# Antibody Fv design against ferrous iron transport protein A

The target was ferrous iron transport protein A (FeoA) from an unclassified Bacillota bacterium, and the sequence used may represent a single domain of it. The binder was an antibody Fv.

Target sequence: MDIWLSLDRLRAGQRGTVEKIGLTGPLGRRLTDLGLVEGTRVACRMTAPRGDPLAFELRGTVIALRASDARRILCRLEG

Starting Fv: VH: QVQLVQSGAEVKKPGASVKVSCKASGYTFTDKIMHWVRQAPGQGLEWMGETDPKYDQTTYNEKFKGKATMTRDTSTSTAYMELSSLRSEDTAVYYCTISDYPGTYLPYWGQGTLVTVSS VL: DIVMTQTPLSLSVTPGQPASISCRSSQSSLDYGGDPLLEWYLQKPGQSPKLLIYKASNRFSGVPDRFSGSGSGTGFTLKISRVEAEDVGVYYCFQEFFLTFTFGGGTKLEIK

A model of the two together, with the target as the first chain:
């Protein structure tokens, strides 16, 4: 059974394939310009203490997201 | 001691608006997500939406978009939910409740605020 | 949207006897560790809801050990090994999946 979770629930070393993006507005547009779209593979590189913010690698770039923004992106967990 | 204390019961006429408050104490207000849940008379619980007070970000149950507006004031550790264009079907008890982030469970609840809409 | 179906809608139990309440969800919801994101709440008459069980099977602090939860995937059960008078009220299951939060319709427990 596939495991589906929002990006804020990934931990360092876990990877996922983006399934749905619930972000809108300027941040959503900027992430889309960086290539964060459905089907994009992302890897959680690190989390700050308490799990917020998180750092993700996608398309060779590392970005930081607040947990509140990361929770709006659904992915399918990869092994 | 975590506590959520809500404002008192309200009686409103159709077309009016109401703003329910939920004052938090016993924890750092910006560390937990504030949720709103309604319960119409004789009916079950219905999740309305949540506010992340740290970032002032709100997610609404689609059913309540345009009806409910959820806000907060970090200086007073108080969350608010405003209902506009009240109708008789908005008569319900409205609860505030909190969760840890990223957890979803709701261990602490306010006492509820009865909003009655009648002509 | 998630549909949560509870059965039975009500039950009447002789004190000291067991009770069992079922919840079925249209959507499986798991955390990163594979634990179900499914909870049980009790609303006693005239009171706010209170958390009983989280992650399908973990009792919240202060909840008596006569309450137990089980299940996985889309099917979950709350059991009370010996019903007491203080257990009267309405039981709700609750699930979160990607910005969607849903309570079941509730199960009313009464003493026979």
């Amino acid at each position: 059974m596939d495991i589906w979770l929002s990006l804020d629930r990934l931990r360092a070393g876990q990877r996922g394939t983006v399934e749905k993006i619930g972000l809108t507005g300027p941040l959503g547009r900027r992430l889309t310009d960086l290539g964060l779209v459905e089907g994009t593979r992302v890897a959680c590189r690190m989390t700050a203490p308490r799990g917020d913010p998180l750092a993700f690698e996608l398309r060779g770039t590392v970005i930081a997201l607040r947990a509140s923004d990361a929770r709006r992106i659904l992915c399918r967990l990869e092994g | 001691q975590v506590q959520l204390v809500q404002s008192g019961a309200e009686v409103k006429k159709p077309g009016a608006s109401v703003k329910v408050s939920c004052k938090a104490s016993g924890y750092t207000f910006t560390d937990k997500i504030m949720h709103w849940v309604r319960q119409a008379p004789g009916q079950g619980l219905e999740w309305m939406g949540e506010t992340d007070p740290k970032y002032d970000q709100t997610t609404y149950n689609e059913k309540f978009k345009g009806k409910a507006t959820m806000t907060r004031d970090t200086s007073t550790s108080t969350a608010y939910m405003e209902l506009s264009s009240l109708r008789s079907e908005d008569t319900a008890v409205y609860y505030c409740t909190i969760s840890d982030y990223p957890g979803t469970y709701l261990p602490y609840w306010g006492q509820g605020t009865l909003v009655t809409v009648s002509s | 949207d998630i549909v949560m179906t509870q059965t039975p809608l009500s039950l009447s139990v002789t004190p000291g006897q067991p009770a069992s309440i079922s919840c079925r969800s249209s959507q499986s919801s798991l955390d990163y560790g594979g634990d179900p994101l499914l909870e049980w709440y009790l609303q006693k008459p005239g009171q706010s809801p209170k958390l009983l069980i989280y992650k399908a099977s973990n009792r919240f602090s202060g909840v008596p050990d006569r309450f137990s939860g089980s299940g996985s995937g889309t099917g979950f059960t709350l059991k009370i090994s010996r019903v007491e008078a203080e257990d009267v009220g309405v039981y709700y299951c609750f699930q979160e999946f990607f910005l969607t939060f849903t309570f079941g319709g509730g199960t009313k427990l009464e003493i026979k």

Binder residues are labelled HC (heavy chain) or LC (light chain), and unlabelled residues belong to the target. Numbering runs sequentially along each chain and follows no antibody scheme.

The site combined strand residues, including Ile3, Trp4, Lys20, Ile73 and Leu74, with charged helical residues such as Asp8, Arg9, Asp69, Arg71 and Arg72. Loops contributed Asp52 and Arg66. In the starting model, the HC made mostly polar contacts, while the LC mainly packed against the strands and Arg72.

All structures and changes in binding described here were predicted by computation, and none was measured. Each variant was made from the best design at that point, called the template, and compared with it.

Variant 1 had aspartate in place of HC Tyr55, a CDR-H2 residue that hydrogen-bonded to the target's Asp52 and packed against that residue, Arg66 and Ser68. With this change, predicted binding held roughly steady, and the template was kept. The aspartate lost the ring's contacts and sat near the like-charged Asp69, while HC Lys54 came close to Arg66. LC Tyr32 gained packing against Arg9, but the contacts did not fully explain why the change cost so little.

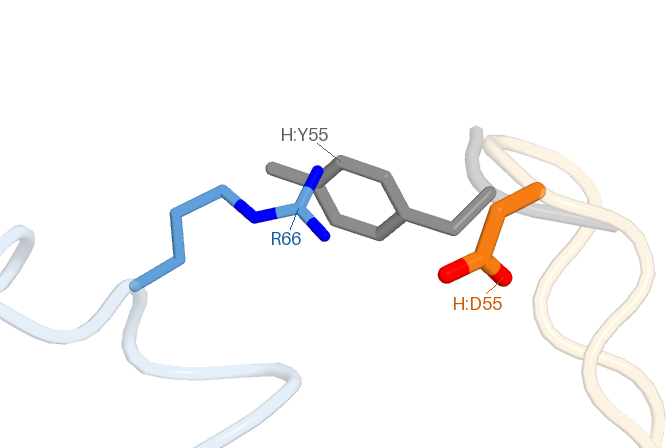
Aspartate (orange) in place of HC Tyr55 (gray) is shown with the target's Arg66 (blue), the old binder being overlaid on the new pose. Each close-up shows one of several predicted models, with close polar atoms joined by dashes; the text goes by what most predictions agree on, which may be fewer bonds.

Variant 2 had asparagine in place of HC Ile33, in CDR-H1, which had no consistent contact with the target. Compared with the template, it showed a gain in predicted affinity and became the new template. The asparagine only grazed Arg71. A polar amide may suit the surroundings of an arginine better than a hydrocarbon does, although so faint a contact left the cause uncertain.

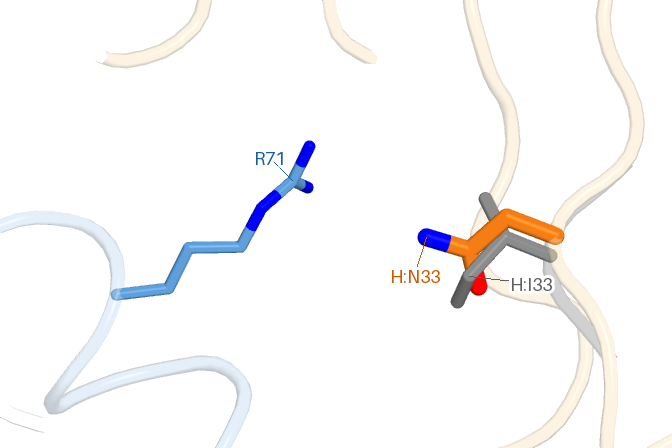
Asparagine in place of HC Ile33 is shown with the target's Arg71.

Variant 3 had leucine in place of LC Phe98, whose ring in CDR-L3 lay against Lys20, Arg72, Ile73 and Leu74. Its modelled engagement with the target faded sharply, and it was dropped. The complex could no longer be placed reliably. Leucine is hydrophobic too, but probably lacked the broad, flat surface needed to span these residues.

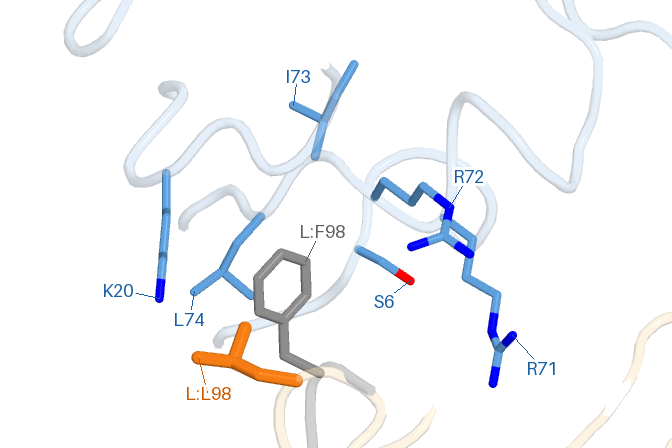
Leucine in place of LC Phe98 is overlaid on the earlier design's pose, with the target's Ser6, Lys20, Arg71, Arg72, Ile73 and Leu74.

Variant 4 had isoleucine in place of LC Leu99, the next CDR-L3 residue, which packed against Arg71 and Arg72. Under this change, predicted binding was worse, so leucine stayed. No dependable pose emerged. The two side chains are isomers, which suggested that shape mattered: branching next to the backbone may have fitted poorly against the arginines.

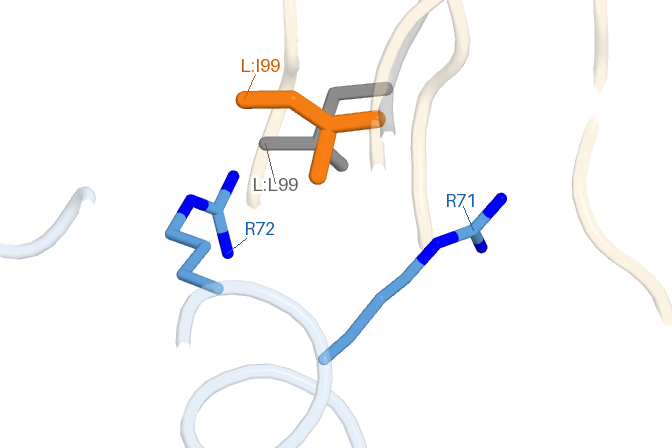
Isoleucine in place of LC Leu99 is shown with the target's Arg71 and Arg72.

Variant 5 had serine in place of HC Asn33, which lightly brushed Arg71. With serine there, predicted binding weakened, and asparagine was retained. The serine brushed Arg71 as well, so the contacts did not account for the difference. Polarity alone seemed insufficient at this position, and the length or hydrogen-bonding pattern of the amide may have mattered.

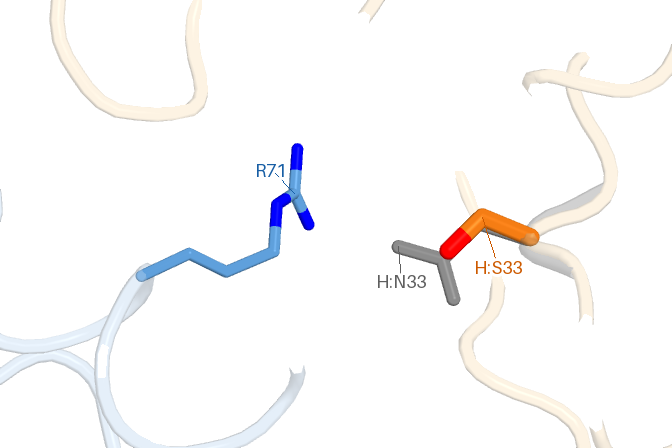
Serine in place of HC Asn33 is shown with the target's Arg71, the old binder being superimposed on the new pose.

Variant 6 had leucine in place of HC Thr58, a CDR-H2 residue with no lasting target contact. Relative to the template, it showed essentially no change in computed affinity and was not carried forward. The leucine made only glancing contact with Arg72, and LC Phe98 picked up packing against Ser6. The position probably lay too far toward the edge for extra hydrophobic bulk to help.

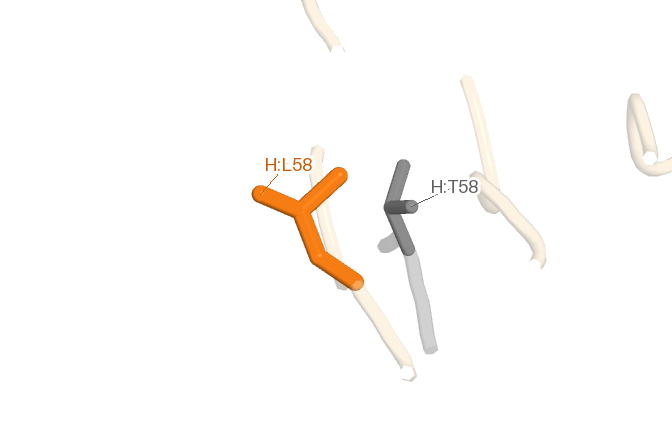
Leucine in place of HC Thr58 is shown with no target residue near enough to be drawn.

Variant 7 had tyrosine in place of HC Pro102, in CDR-H3, whose backbone hydrogen-bonded to Arg9. Its predicted engagement fell steeply, and the template stood. The model gave no trustworthy arrangement of the complex. Proline restricts the backbone and may have held the loop in position for that bond, while a large ring could also have crowded the interface.

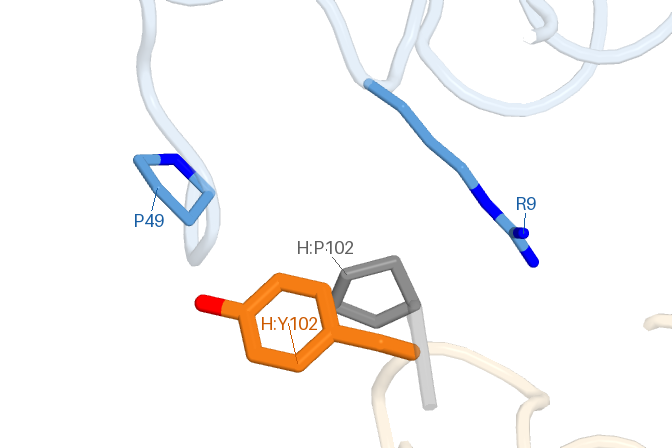
Tyrosine in place of HC Pro102 is shown with the target's Arg9 and Pro49.

Variant 8 had threonine in place of LC Phe101, a CDR-L3 residue in marginal contact with Arg71. Under this change, modelled binding was worse, and the variant was set aside. Its pose was uncertain. Since the phenylalanine had offered the target so little, a small polar replacement may have acted indirectly, by removing hydrophobic support from the loop.

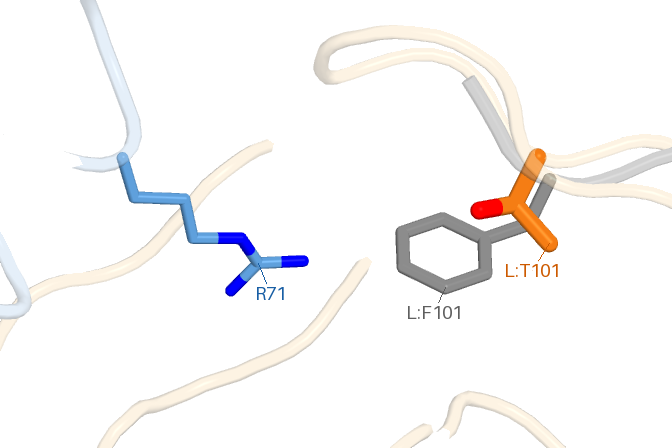
Threonine in place of LC Phe101 is shown with the target's Arg71.

Variant 9 had arginine in place of LC Leu99, the residue resting against Arg71 and Arg72. With this change, predicted binding weakened greatly, and leucine was again kept. No reliable binding mode was found. The long, positive side chain probably both lost the leucine's fit and was repelled by the target's arginines.

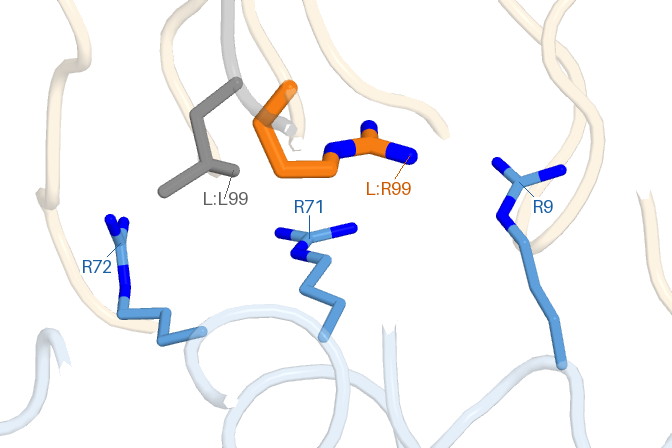
Arginine in place of LC Leu99 is shown with the target's Arg9, Arg71 and Arg72.

Variant 10 had leucine in place of LC Phe101, at the fringe of Arg71. Against the template, it showed about the same predicted affinity, so phenylalanine remained. The leucine also just reached Arg71. Elsewhere, LC Tyr32 gained packing on Leu10 and a backbone hydrogen bond with Gln14, LC Leu37 met Arg9, and HC Tyr55 lost its packing on Ser68. Taken with the threonine result, this suggested that the position needed hydrophobic bulk but not necessarily a ring.

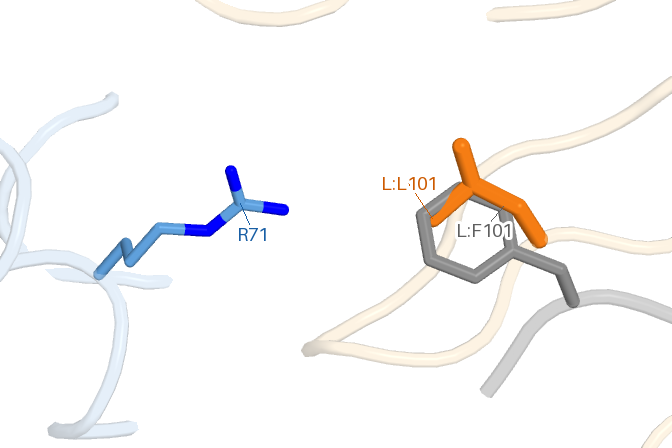
Leucine in place of LC Phe101 is shown with the target's Arg71.

Variant 11 had tyrosine in place of LC Phe98, which packed on Lys20, Arg72, Ile73 and Leu74. Its modelled engagement intensified, and it became the template. The tyrosine kept all of that packing and added hydrogen bonds to the backbones of Gly22 and Arg72. Anchoring the same ring with these polar contacts probably outweighed the loss of a salt bridge between LC Glu96 and Arg71.

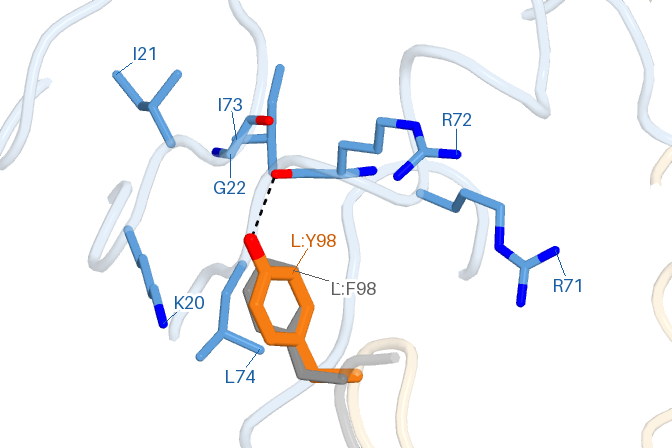
Tyrosine in place of LC Phe98 is shown with the target's Lys20, Ile21, Gly22, Arg71, Arg72, Ile73 and Leu74.

Variant 12 had isoleucine in place of LC Tyr98, which now combined packing across the site with hydrogen bonds to the target's backbone. Under this change, predicted binding was far worse, and tyrosine stayed. The model could not settle on a pose. Like leucine earlier, isoleucine offered no flat ring, and its side chain could not form the hydrogen bonds either.

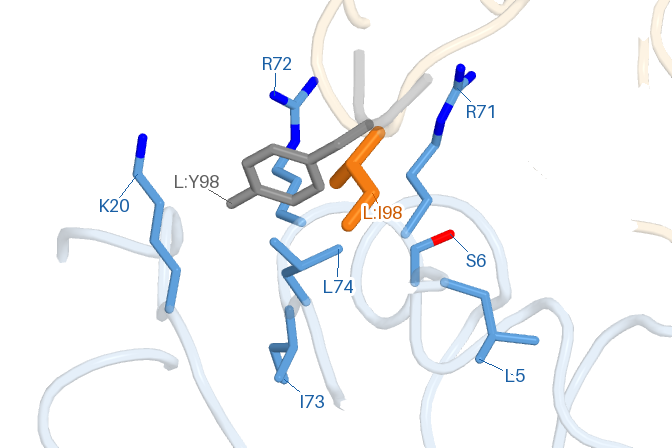
Isoleucine in place of LC Tyr98 is overlaid on the earlier design's pose, with the target's Leu5, Ser6, Lys20, Arg71, Arg72, Ile73 and Leu74.

Variant 13 had serine in place of HC Asp100, a CDR-H3 residue that made no regular contact with the target. With serine, computed binding weakened, and the change was discarded. The serine made no regular contact either, so the interface offered no direct explanation. The aspartate may have shaped the loop or supplied a useful negative charge facing an arginine-rich surface.

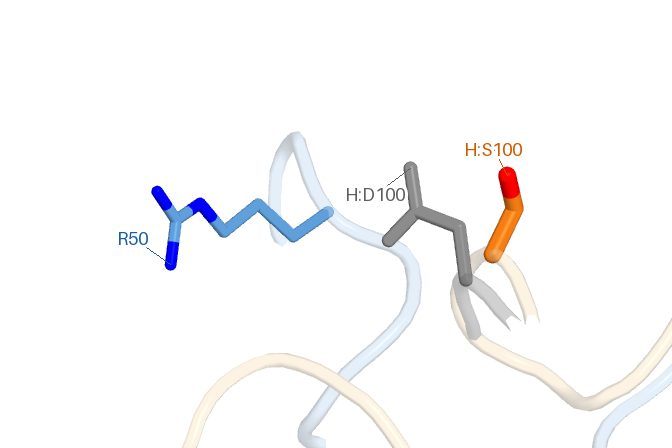
Serine in place of HC Asp100 is shown with the target's Arg50.

Variant 14 had asparagine in place of LC Tyr98, the residue bonded to the backbones of Gly22 and Arg72 and packed against the neighbouring strands. Compared with the template, it showed a large loss of predicted affinity and was dropped. Its placement on the target was unreliable. Asparagine can form hydrogen bonds, but was probably too short to reach the same partners and too small to replace the ring.

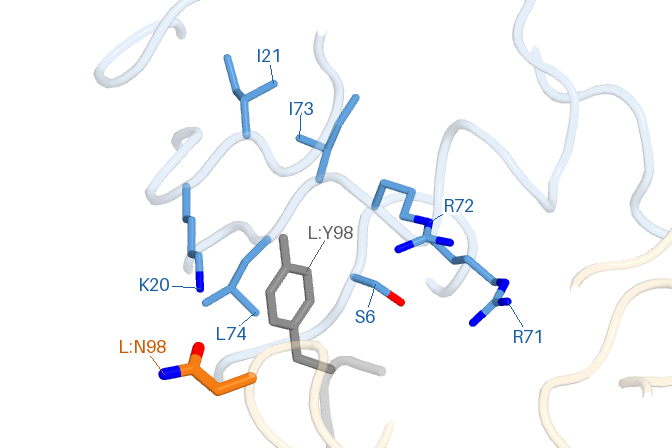
Asparagine in place of LC Tyr98 is shown with the target's Ser6, Lys20, Ile21, Arg71, Arg72, Ile73 and Leu74.

Variant 15 had glutamine in place of LC Asp31, in CDR-L1, which had no persistent target contact. Its predicted engagement strengthened, and it took over as the template. The glutamine packed on Ile3 and formed a backbone-to-backbone hydrogen bond with Trp4. LC Leu30 moved from Ile3 to Trp4 and Leu5, and LC Tyr32 packed on Arg9. A longer, uncharged side chain probably let the loop settle along this hydrophobic strand.

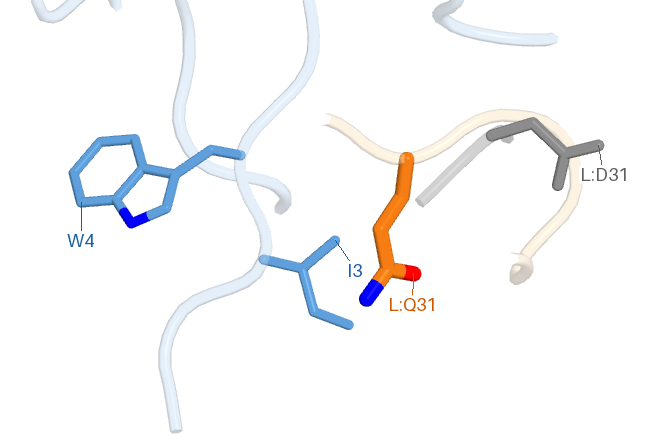
Glutamine in place of LC Asp31 is shown with the target's Ile3 and Trp4.

Variant 16 had proline in place of LC Gly34, another CDR-L1 residue, which did not consistently touch the target. Under this change, modelled binding was worse, and glycine was kept. The proline skimmed Ile3. LC Gln31 shifted from Ile3 to Met1, LC Leu30 lost Leu5, and LC Tyr32 gained Trp4 and Leu5. The rigid proline may have forced the loop into a less favorable alignment with the strand.

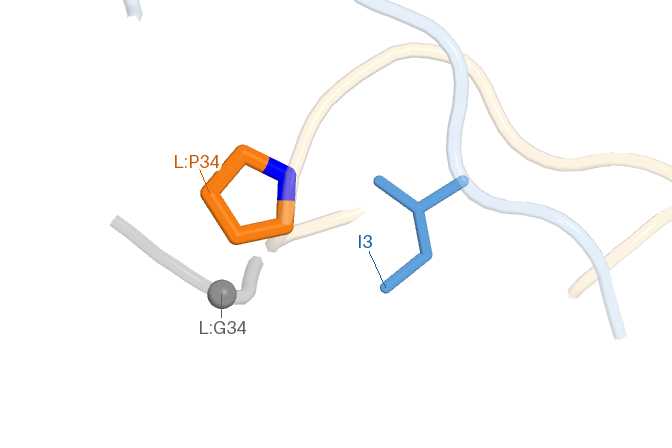
Proline in place of LC Gly34 is shown with the target's Ile3.

Variant 17 had tryptophan in place of LC Phe97, in CDR-L3, which had packed on Trp4 in the starting model but had no stable contact in the template. With tryptophan, predicted binding improved, and the variant became the template. The new side chain packed against both Trp4 and Leu74. Its larger ring system probably bridged hydrophobic strand residues that phenylalanine could not reach together.

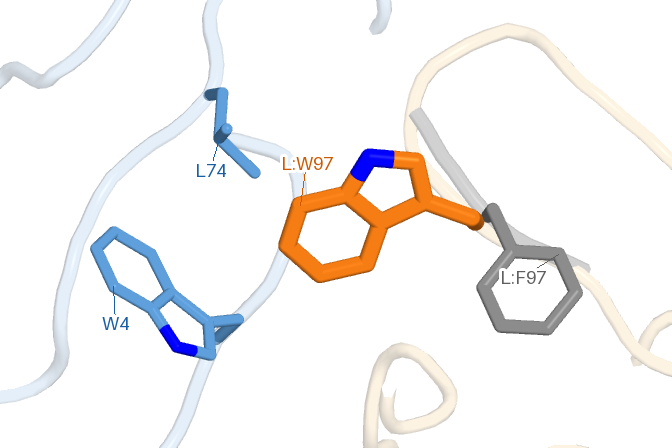
Tryptophan in place of LC Phe97 is shown with the target's Trp4 and Leu74.

Variant 18 had glutamate in place of HC Tyr55, which hydrogen-bonded to the target's Asp52 and packed on it and Arg66. Relative to the template, it showed a loss of predicted affinity and was not kept. The pose shifted, leaving the glutamate and HC Asp52 near Asp69, and HC Lys54 near Arg66, all like-charge pairings. HC Glu50 gained a salt bridge to Arg72, but HC Lys54 lost its bridge to the target's Asp52, and the hydrogen bonds from HC Gln57 to Ser68 and HC Pro102 to Arg9 disappeared. Aspartate had been tolerated here in an earlier template, so charge alone was an unlikely explanation; the longer side chain or the different template may have contributed.

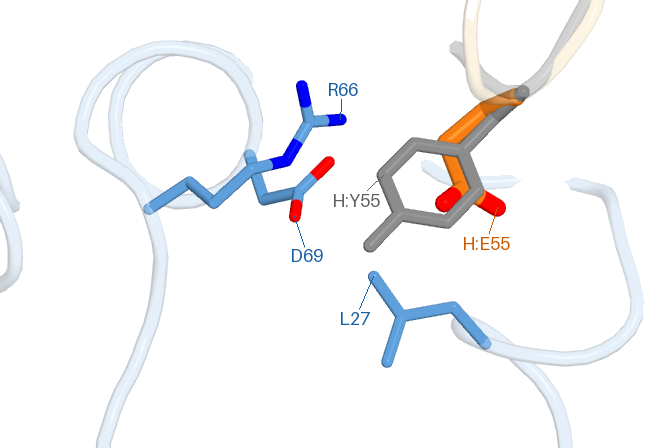
Glutamate in place of HC Tyr55 is shown with the target's Leu27, Arg66 and Asp69, the old binder being overlaid on the new pose.

The best design overall was variant 17, carrying HC Asn33, LC Gln31, LC Trp97 and LC Tyr98. It was predicted to bind far better than the starting Fv, and its interface was modelled with confidence.

Final Fv: VH: QVQLVQSGAEVKKPGASVKVSCKASGYTFTDKNMHWVRQAPGQGLEWMGETDPKYDQTTYNEKFKGKATMTRDTSTSTAYMELSSLRSEDTAVYYCTISDYPGTYLPYWGQGTLVTVSS VL: DIVMTQTPLSLSVTPGQPASISCRSSQSSLQYGGDPLLEWYLQKPGQSPKLLIYKASNRFSGVPDRFSGSGSGTGFTLKISRVEAEDVGVYYCFQEWYLTFTFGGGTKLEIK

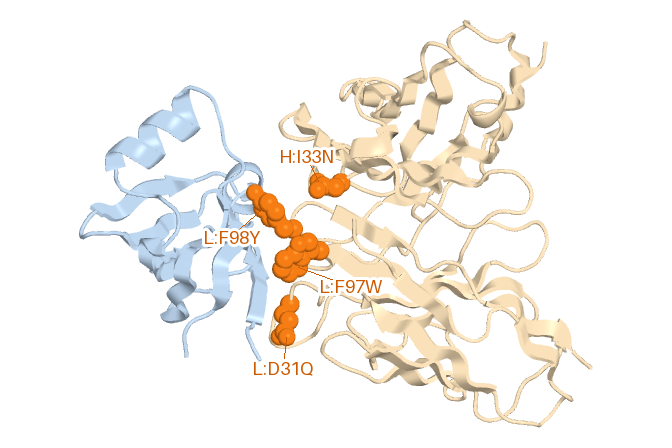
The whole final complex is shown with the target in pale blue, the binder in pale orange and the side chains that differ from the start as orange spheres.

The predictions favored an interface built around CDR-L3. LC position 98 needed an aromatic ring against Lys20, Arg72 and Leu74, preferably tyrosine for its hydrogen bonds to the target's backbone. Beside it, tryptophan at LC 97 spanned Trp4 and Leu74, and leucine was preferred at LC 99 against Arg72. LC 101 accepted either phenylalanine or leucine. Along the Ile3–Leu5 strand, the models favored neutral glutamine at LC 31, with flexible glycine at LC 34.

The charged part of the site was met by polar partners. In the final model, HC Glu50 and LC Glu96 paired with Arg71, LC Glu96 also paired with Arg9, and HC Lys54 paired with the target's Asp52, although these binder residues were never varied. The predictions also favored asparagine at HC 33 and keeping HC Tyr55, HC Asp100 and HC Pro102. They weighed most heavily against non-aromatic residues at LC 98, arginine at LC 99 and tyrosine at HC 102. Smaller predicted losses argued against isoleucine at LC 99, threonine at LC 101, proline at LC 34, serine at HC 33 or HC 100, and glutamate at HC 55, close to the target's Asp69.